# Reshaping a nanobody against MlaB

The surface covered by this nanobody is formed by two helices, a strand and nearby loops of MlaB, an ABC-type transporter Mla component from Acidobacteriaceae. All structures and binding outcomes here are computed, not measured.

Target sequence: MLKIERSSDGNVTTLHLIGRLQEEHIPELIREIEKSGSVIQISMAEVDLVDLAGIRFLARCRSEGIPLLNSSQYITEWIDKELL

Starting nanobody: QVQLQESGGGLVQAGDSLRLSCAASGRADIIRTKGWFRQAPGKEREFVAASGLSTEYADSVKGRFTISRNNAKNTVYLQMNSLKPEDTAVYYCVANTNHNIEALYNPNNVAYWGQGTQVTVSS

Backbone model:
Amino acid sequence: MLKIERSSDGNVTTLHLIGRLQEEHIPELIREIEKSGSVIQISMAEVDLVDLAGIRFLARCRSEGIPLLNSSQYITEWIDKELL
Amino acid sequence: QVQLQESGGGLVQAGDSLRLSCAASGRADIIRTKGWFRQAPGKEREFVAASGLSTEYADSVKGRFTISRNNAKNTVYLQMNSLKPEDTAVYYCVANTNHNIEALYNPNNVAYWGQGTQVTVSS
């Protein structure tokens, strides 16, 4: 299960991911990112698990200028491998 | 400030291919979505394609046109195949600073416009 919570400081909107980011969640996450008219960042602080499709999507997010906050070392290293 | 400069337009025959390029300069690092509009004589500006986290195409060009990017060069491309006389228009490069790709369907939501490049397809 993935829950997406949104918060904003007036300039930057943070999408807080809670639980498991898997392939089936990616369309919803894209919709949440794309409906924002403000700068987006993603918090990974409460993410328990990410599958391969999720890692590839997060790598794409980072390459498109979306910061990933609070990623574990394991997830960060996996993302780096998928970027090259 | 972001500046957009199109190139690659010209006169071609129906069935030909043409590749448009759009180079971004200035604060290109703030761009999040890029795309193309076109305006035929006597018509309103029409959405063609957009690229961000998703890729979107107008129904009239789907399957014939392909948008792509080279982020290292801050360049977006429009590969136009199987061109038809009705594709004749001025093609504009467009960009926004947020990830809302559907906002680019409406020209009033576009933050940055290029100067345009003419594409003419003769029968």

Numbering runs sequentially along each chain, with no antibody scheme. Every swap is in the nanobody, and each mutant is built on and compared with the current lead, initially the starting design.

## Mutant 1

Q: What happens with Arg32 to Pro in CDR1 and Leu53 to Ser in CDR2?

A: Predicted affinity is far lower, and no reliable pose emerges. In the lead, Leu53 rests against target Ile33, Cys61 and Glu64, while Arg32 only grazes the target. Serine may be too small and polar here, though proline could also disturb CDR1.

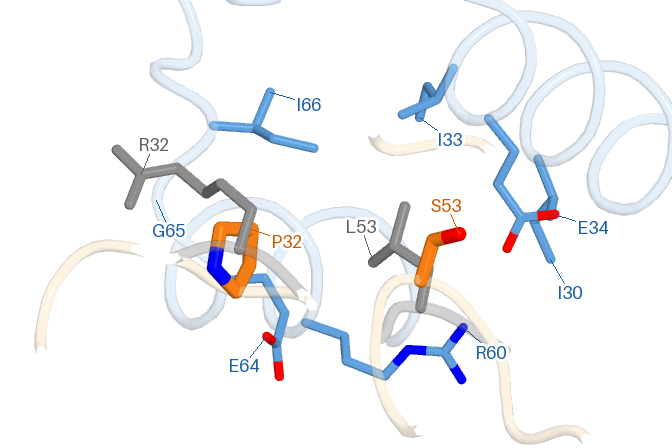
Leu53 to Ser and Arg32 to Pro, overlaid on the earlier pose near target Ile33 and Glu64, with old side chains gray, new ones orange and target residues blue. Dashes in these pictures mark polar contacts in a single prediction; the description keeps to bonds found in a majority of the models.

## Mutant 2

Q: How about Arg32 to Val with Leu53 to Ile?

A: Predicted affinity is about the same, so the lead stays. Ile53 keeps leucine's packing partners and adds target Glu34, Phe57 and Arg60, while Val32 remains peripheral. Several backbone hydrogen bonds disappear, perhaps offsetting the broader packing.

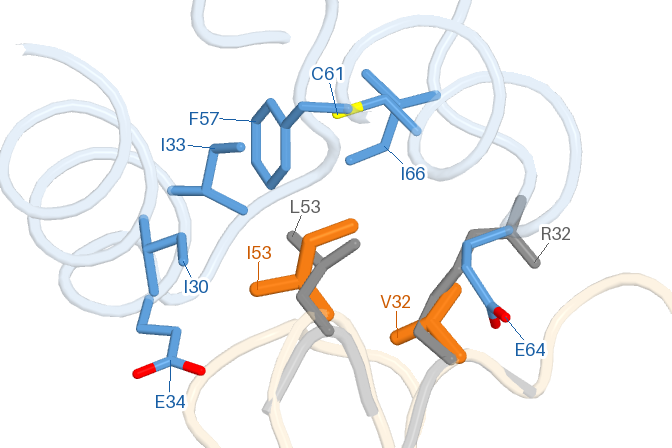
Leu53 to Ile and Arg32 to Val near target Ile33, Phe57 and Cys61.

## Mutant 3

Q: What comes of Ile30 to Ser in CDR1, plus His99 to Tyr and Pro107 to Glu in CDR3?

A: There is little change in predicted affinity, and the swaps are dropped. Like histidine, Tyr99 lies against target Ile33 and Ile66 and hydrogen-bonds to the Glu64 backbone; it also reaches Ser38 and Ile40. Two nanobody contacts with target Glu34 lapse, however. Nanobody positions 30 and 107 make no lasting contact.

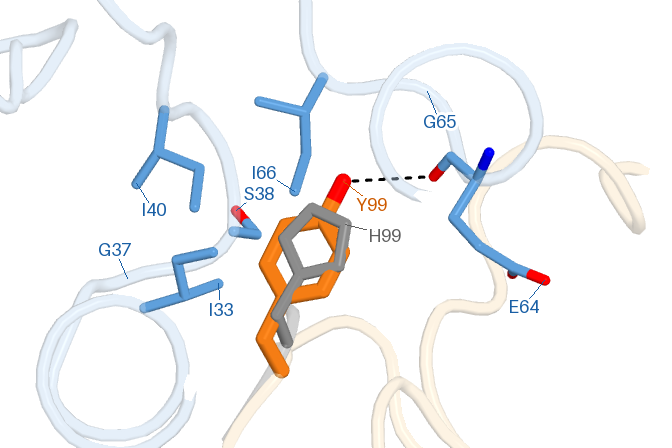
His99 to Tyr beside target Ile33, Ile40 and Ile66.

## Mutant 4

Q: How does the design fare with Ser54 to Asn, Asn98 to Lys and Asn100 to Leu?

A: Predicted affinity is lower, with an uncertain pose. In the lead, Ser54 hydrogen-bonds to target Glu34, Asn100 leans on the same glutamate, and Asn98 meets target Gly37. Any of these contacts might be upset.

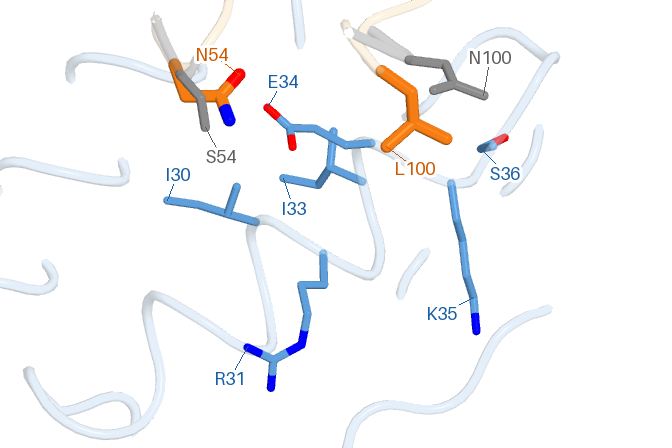
Asn100 to Leu and Ser54 to Asn, overlaid on the earlier pose near target Ile30 and Glu34.

## Mutant 5

Q: What follows from Leu53 to Arg and Ile101 to Val?

A: The model gives much lower affinity and cannot place the nanobody confidently. Arginine would put a charge against target Ile33 and Cys61, near the positive Arg60. That seems costlier than trimming Ile101, which touches target Glu34, but neither swap is tested alone.

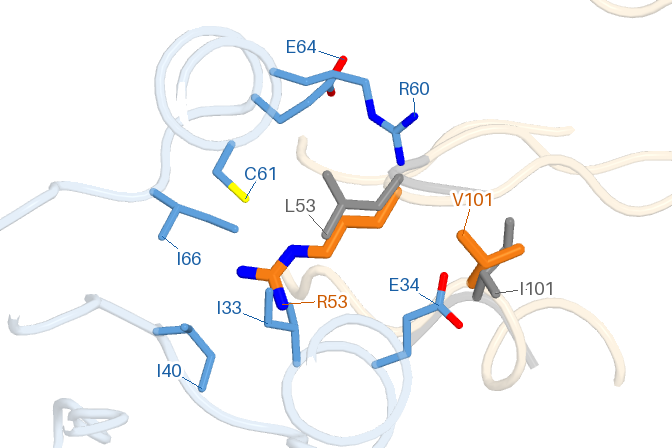
Leu53 to Arg and Ile101 to Val, overlaid on the earlier pose near target Ile33, Glu34 and Arg60.

## Mutant 6

Q: What about Ser54 to Asp with Asn100 to Trp?

A: This pair has lower predicted affinity and no dependable pose. Both original residues contact target Glu34. Aspartate could repel that carboxylate, and tryptophan may be too bulky beside it.

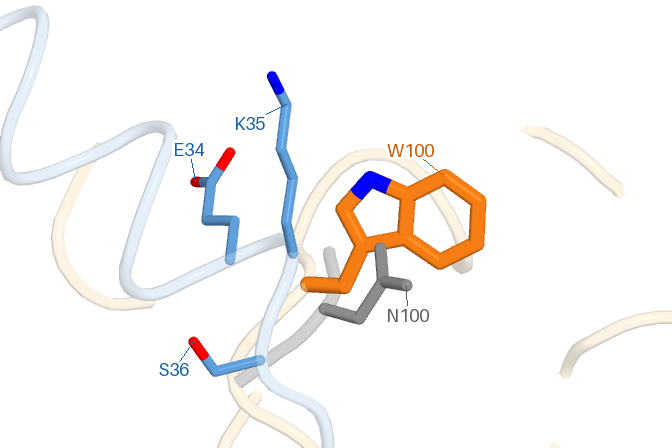
Asn100 to Trp near target Glu34, Lys35 and Ser36.

## Mutant 7

Q: What is the effect of Leu53 to Tyr and Ser54 to Thr?

A: Computed affinity comes out lower, and the pose is unsettled. Tyrosine's rigid ring may not fit where leucine meets target Ile33 and Cys61. Threonine keeps a hydroxyl, but its extra methyl could disturb the hydrogen bonding to target Glu34.

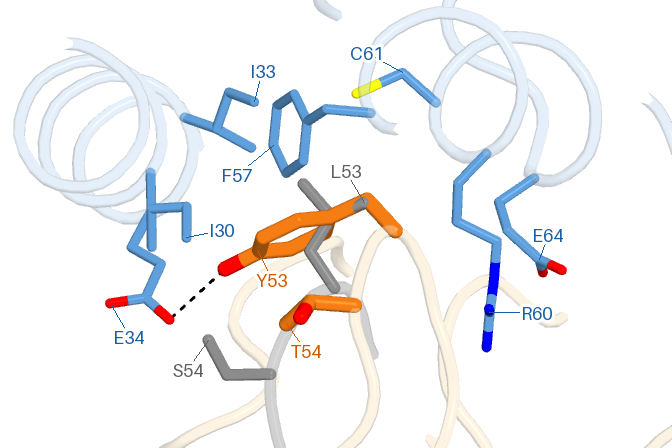
Leu53 to Tyr and Ser54 to Thr near target Ile33, Glu34 and Cys61.

## Mutant 8

Q: And Arg32 to Gln with Leu53 to Phe?

A: Predicted affinity is lower, without a trustworthy pose. Arg32 only brushes the target and gives way to valine in mutant 2, so suspicion falls on Phe53. Being hydrophobic may not suffice there, since shape probably matters too.

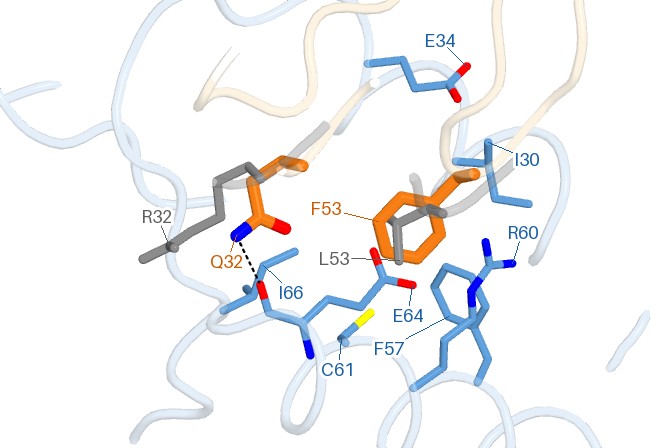
Leu53 to Phe and Arg32 to Gln near target Phe57, Cys61 and Glu64.

## Mutant 9

Q: What happens with Ser54 to Leu, His99 to Tyr and Asn100 to Lys?

A: Predicted affinity is higher, and this mutant becomes the current lead. Leu54 trades serine's hydrogen bonds to target Glu34 for hydrophobic contact with target Ile30. Tyr99 spreads across target Ile33, Ser38, Ile40 and Ile66, while Lys100 lies against Glu34, without an evident salt bridge. Nanobody Arg32 also gains a hydrogen bond to the target Ser38 backbone. Wider nonpolar coverage plausibly helps, though no single swap can take the credit.

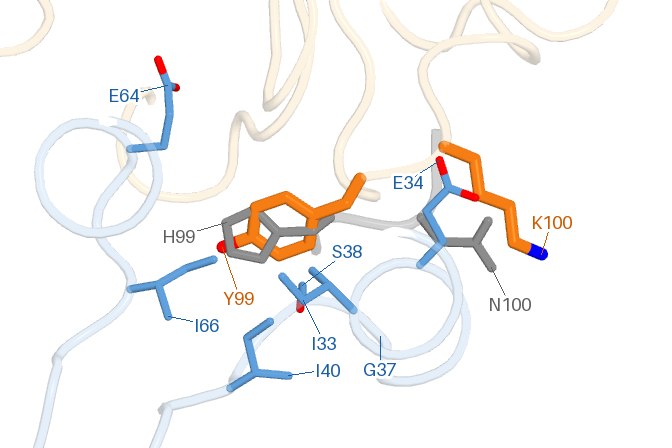
His99 to Tyr and Asn100 to Lys near target Ile33, Glu34, Ile40 and Ile66.

## Mutant 10

Q: How do Tyr99 to Asn and Lys100 to Asn compare?

A: Modelled affinity is far lower, and the pose is no longer reliable. Asn100 is accommodated in the starting design, making Asn99 the likelier cause. Its short amide probably cannot cover the three target isoleucines under tyrosine's ring.

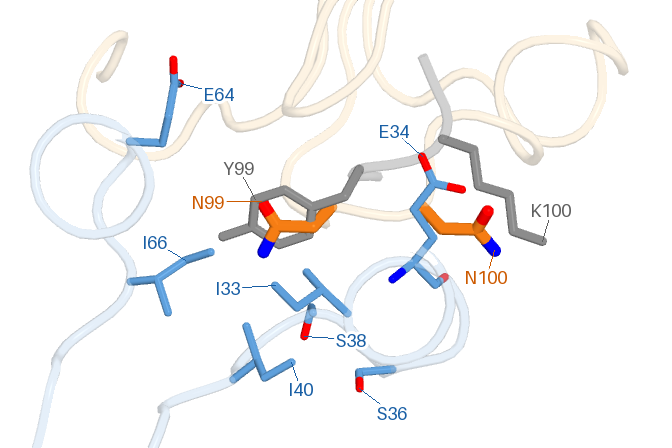
Tyr99 to Asn and Lys100 to Asn near target Ile33, Glu34 and Ile40.

## Mutant 11

Q: What results from Gly52 to Phe in CDR2 and Lys100 to Tyr?

A: The pair gives higher predicted affinity and takes over as the current lead. Phe52 retains glycine's backbone hydrogen bond to target Arg60 and adds packing against Glu64. Tyr100 takes lysine's place against target Glu34. Nanobody Arg32 and Tyr99 both leave target Ser38, with Tyr99 now touching Val39 and hydrogen-bonding to the Ile40 backbone. The new rings may help by covering the glutamates' nonpolar stems.

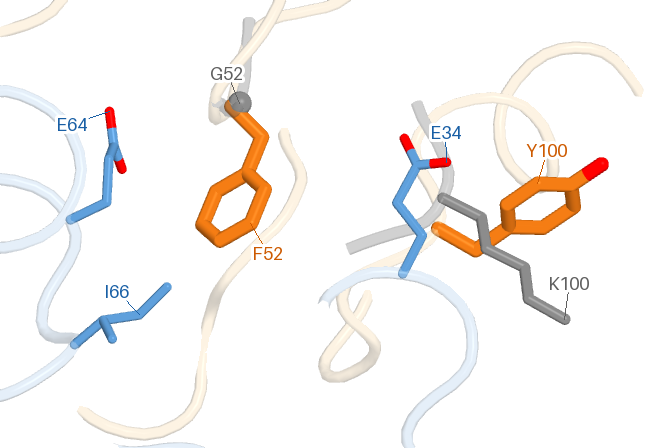
Gly52 to Phe and Lys100 to Tyr near target Glu34, Glu64 and Ile66.

## Mutant 12

Q: What about Tyr99 to His with Asn108 to Asp, both in CDR3?

A: Much lower affinity is predicted, with no convincing pose. Asn108 has no lasting target contact, whereas Tyr99 reaches the backbone of target Ile40. Histidine serves in the starting design, so this lead may rely more on tyrosine's reach, or Asp108 may unsettle the loop.

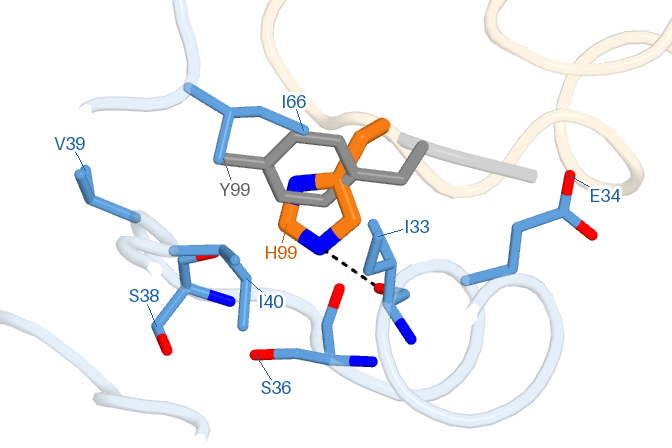
Tyr99 to His near target Ile33, Val39 and Ile40.

## Mutant 13

Q: How does the lead respond to Tyr99 to Phe and Tyr100 to Gly?

A: Its predicted affinity ends up far lower, and the pose is doubtful. Phe99 keeps the ring but lacks the hydroxyl that presumably bonds to the target Ile40 backbone. Gly100 removes the side chain covering target Glu34 and may loosen CDR3. Either loss could matter.

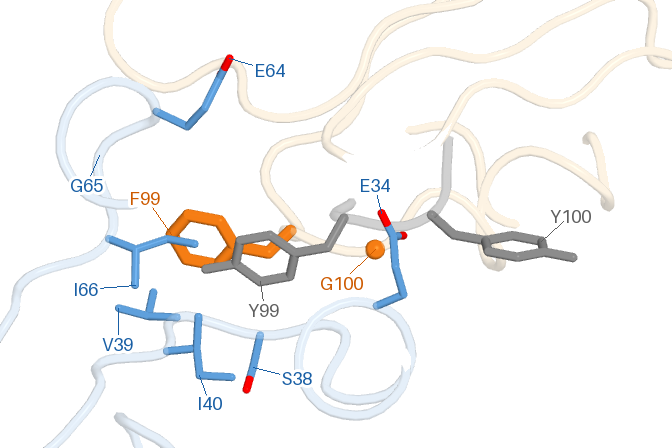
Tyr99 to Phe and Tyr100 to Gly near target Glu34, Ile40 and Ile66.

## Mutant 14

Q: What comes of Glu56 to Arg in CDR2 and Glu102 to Asp in CDR3?

A: Predicted affinity is higher, making this the current lead. Neither position has a steady target contact before or after, so contacts do not explain the gain.

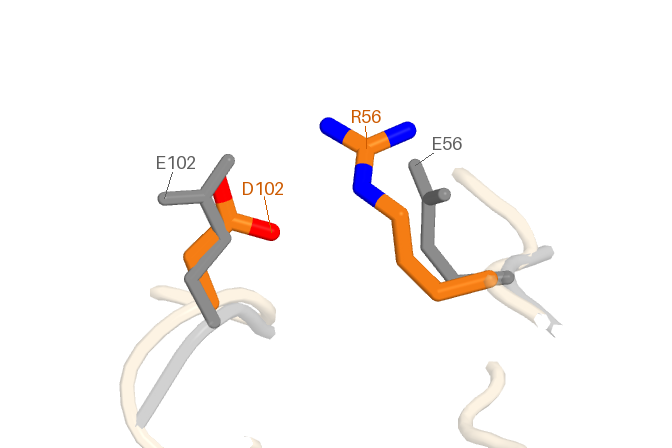
Glu56 to Arg and Glu102 to Asp, with no target residue near enough to draw.

## Mutant 15

Q: What happens with Leu53 to His, Tyr99 to Trp and Tyr100 to Phe?

A: Computed affinity is much lower, with no settled pose. Histidine brings a polar ring to leucine's site by target Phe57 and Cys61. Trp99 may be the wrong shape to hydrogen-bond with target Ile40, and Phe100 loses a hydroxyl near target Glu34. Their effects cannot be separated.

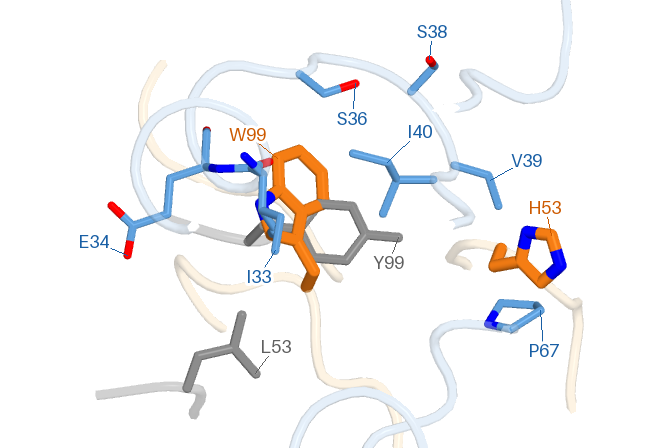
Tyr99 to Trp and Leu53 to His near target Ile33, Val39 and Ile40.

## Mutant 16

Q: How about Tyr99 to Val with Ile101 to Val?

A: The result is far lower predicted affinity and an unreliable pose. Ile101 now only skims target Glu34, which points toward position 99. Valine is probably too short to span target Ile33, Ile40 and Ile66, and it has no hydroxyl. Still, Val101 also appears in mutant 5 and may contribute.

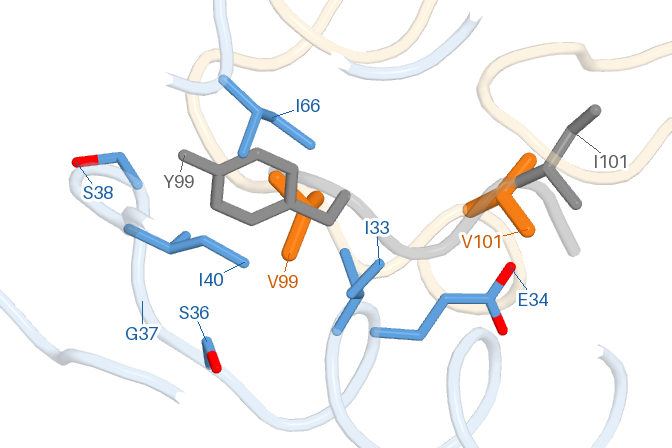
Tyr99 to Val and Ile101 to Val near target Ile33, Glu34 and Ile40.

## Mutant 17

Q: What follows from Phe52 to His, Leu53 to Gln and Tyr100 to Asp?

A: Affinity is predicted to be far lower, and placement is uncertain. The CDR2 swaps make the residues lying against target Phe57, Cys61 and Glu64 more polar. Asp100 would set a negative charge beside target Glu34. All three could hurt.

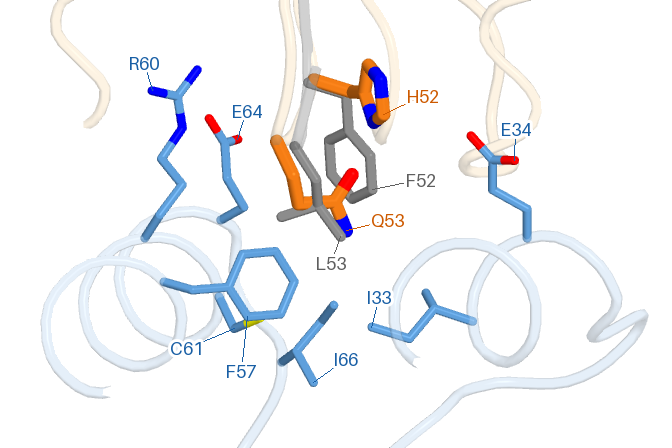
Leu53 to Gln and Phe52 to His, overlaid on the earlier pose near target Phe57, Cys61 and Glu64.

## Mutant 18

Q: What is the effect of Lys34 to Phe in CDR1, with Phe52 to His and Leu53 to Gly?

A: Modelled affinity is much lower, with no credible pose. Nanobody Lys34 forms a salt bridge with target Glu64 that phenylalanine cannot replace. His52 alters the ring against that glutamate, and Gly53 removes leucine's packing altogether, so several losses probably combine.

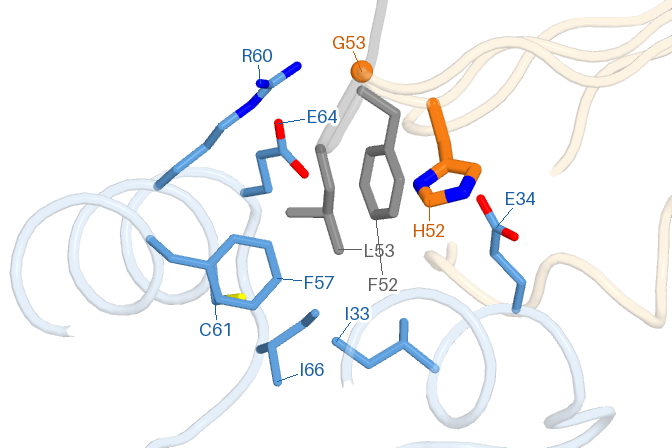
Leu53 to Gly and Phe52 to His near target Ile33, Cys61 and Glu64.

## The resulting design

Mutant 14 is the best overall, with a confidently modelled interface and far higher predicted affinity than the start. It carries Gly52 to Phe, Ser54 to Leu, Glu56 to Arg, His99 to Tyr, Asn100 to Tyr and Glu102 to Asp.

Final nanobody: QVQLQESGGGLVQAGDSLRLSCAASGRADIIRTKGWFRQAPGKEREFVAASFLLTRYADSVKGRFTISRNNAKNTVYLQMNSLKPEDTAVYYCVANTNYYIDALYNPNNVAYWGQGTQVTVSS

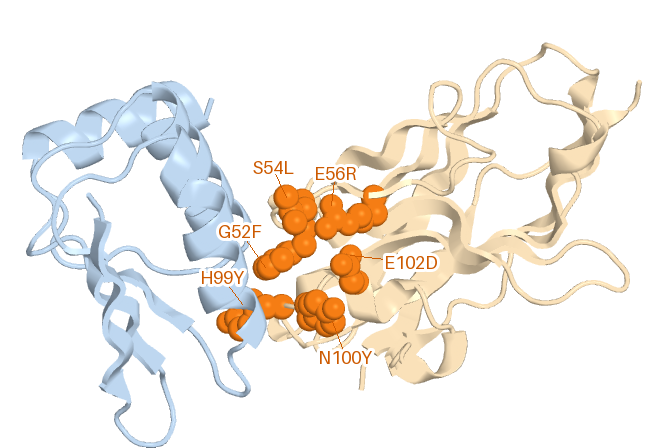
The final complex, with the target pale blue, the nanobody pale orange and side chains that differ from the start as orange spheres.

## What this target wants

The predictions favor two nanobody anchors, although every mutant combines swaps. Position 53 suits leucine or isoleucine, packed among target Ile33, Phe57, Arg60, Cys61 and Glu64. Position 99 suits tyrosine, covering target Ile33, Val39, Ile40 and Ile66 and hydrogen-bonding to the Ile40 backbone.

Around them, the favored design sets Leu54 against target Ile30, Phe52 against Glu64 and Tyr100 against Glu34. Polar partners complete the interface: nanobody Lys34 and framework Arg69 form salt bridges with target Glu64, framework Asn71 hydrogen-bonds to target Ser63 and Glu64, and nanobody Ser51 bonds to target Arg60.

The predictions argue against tiny, polar, charged or aromatic side chains at nanobody position 53, against replacing Tyr99 once the interface has formed around it, and against aspartate at positions 54 or 100, near target Glu34.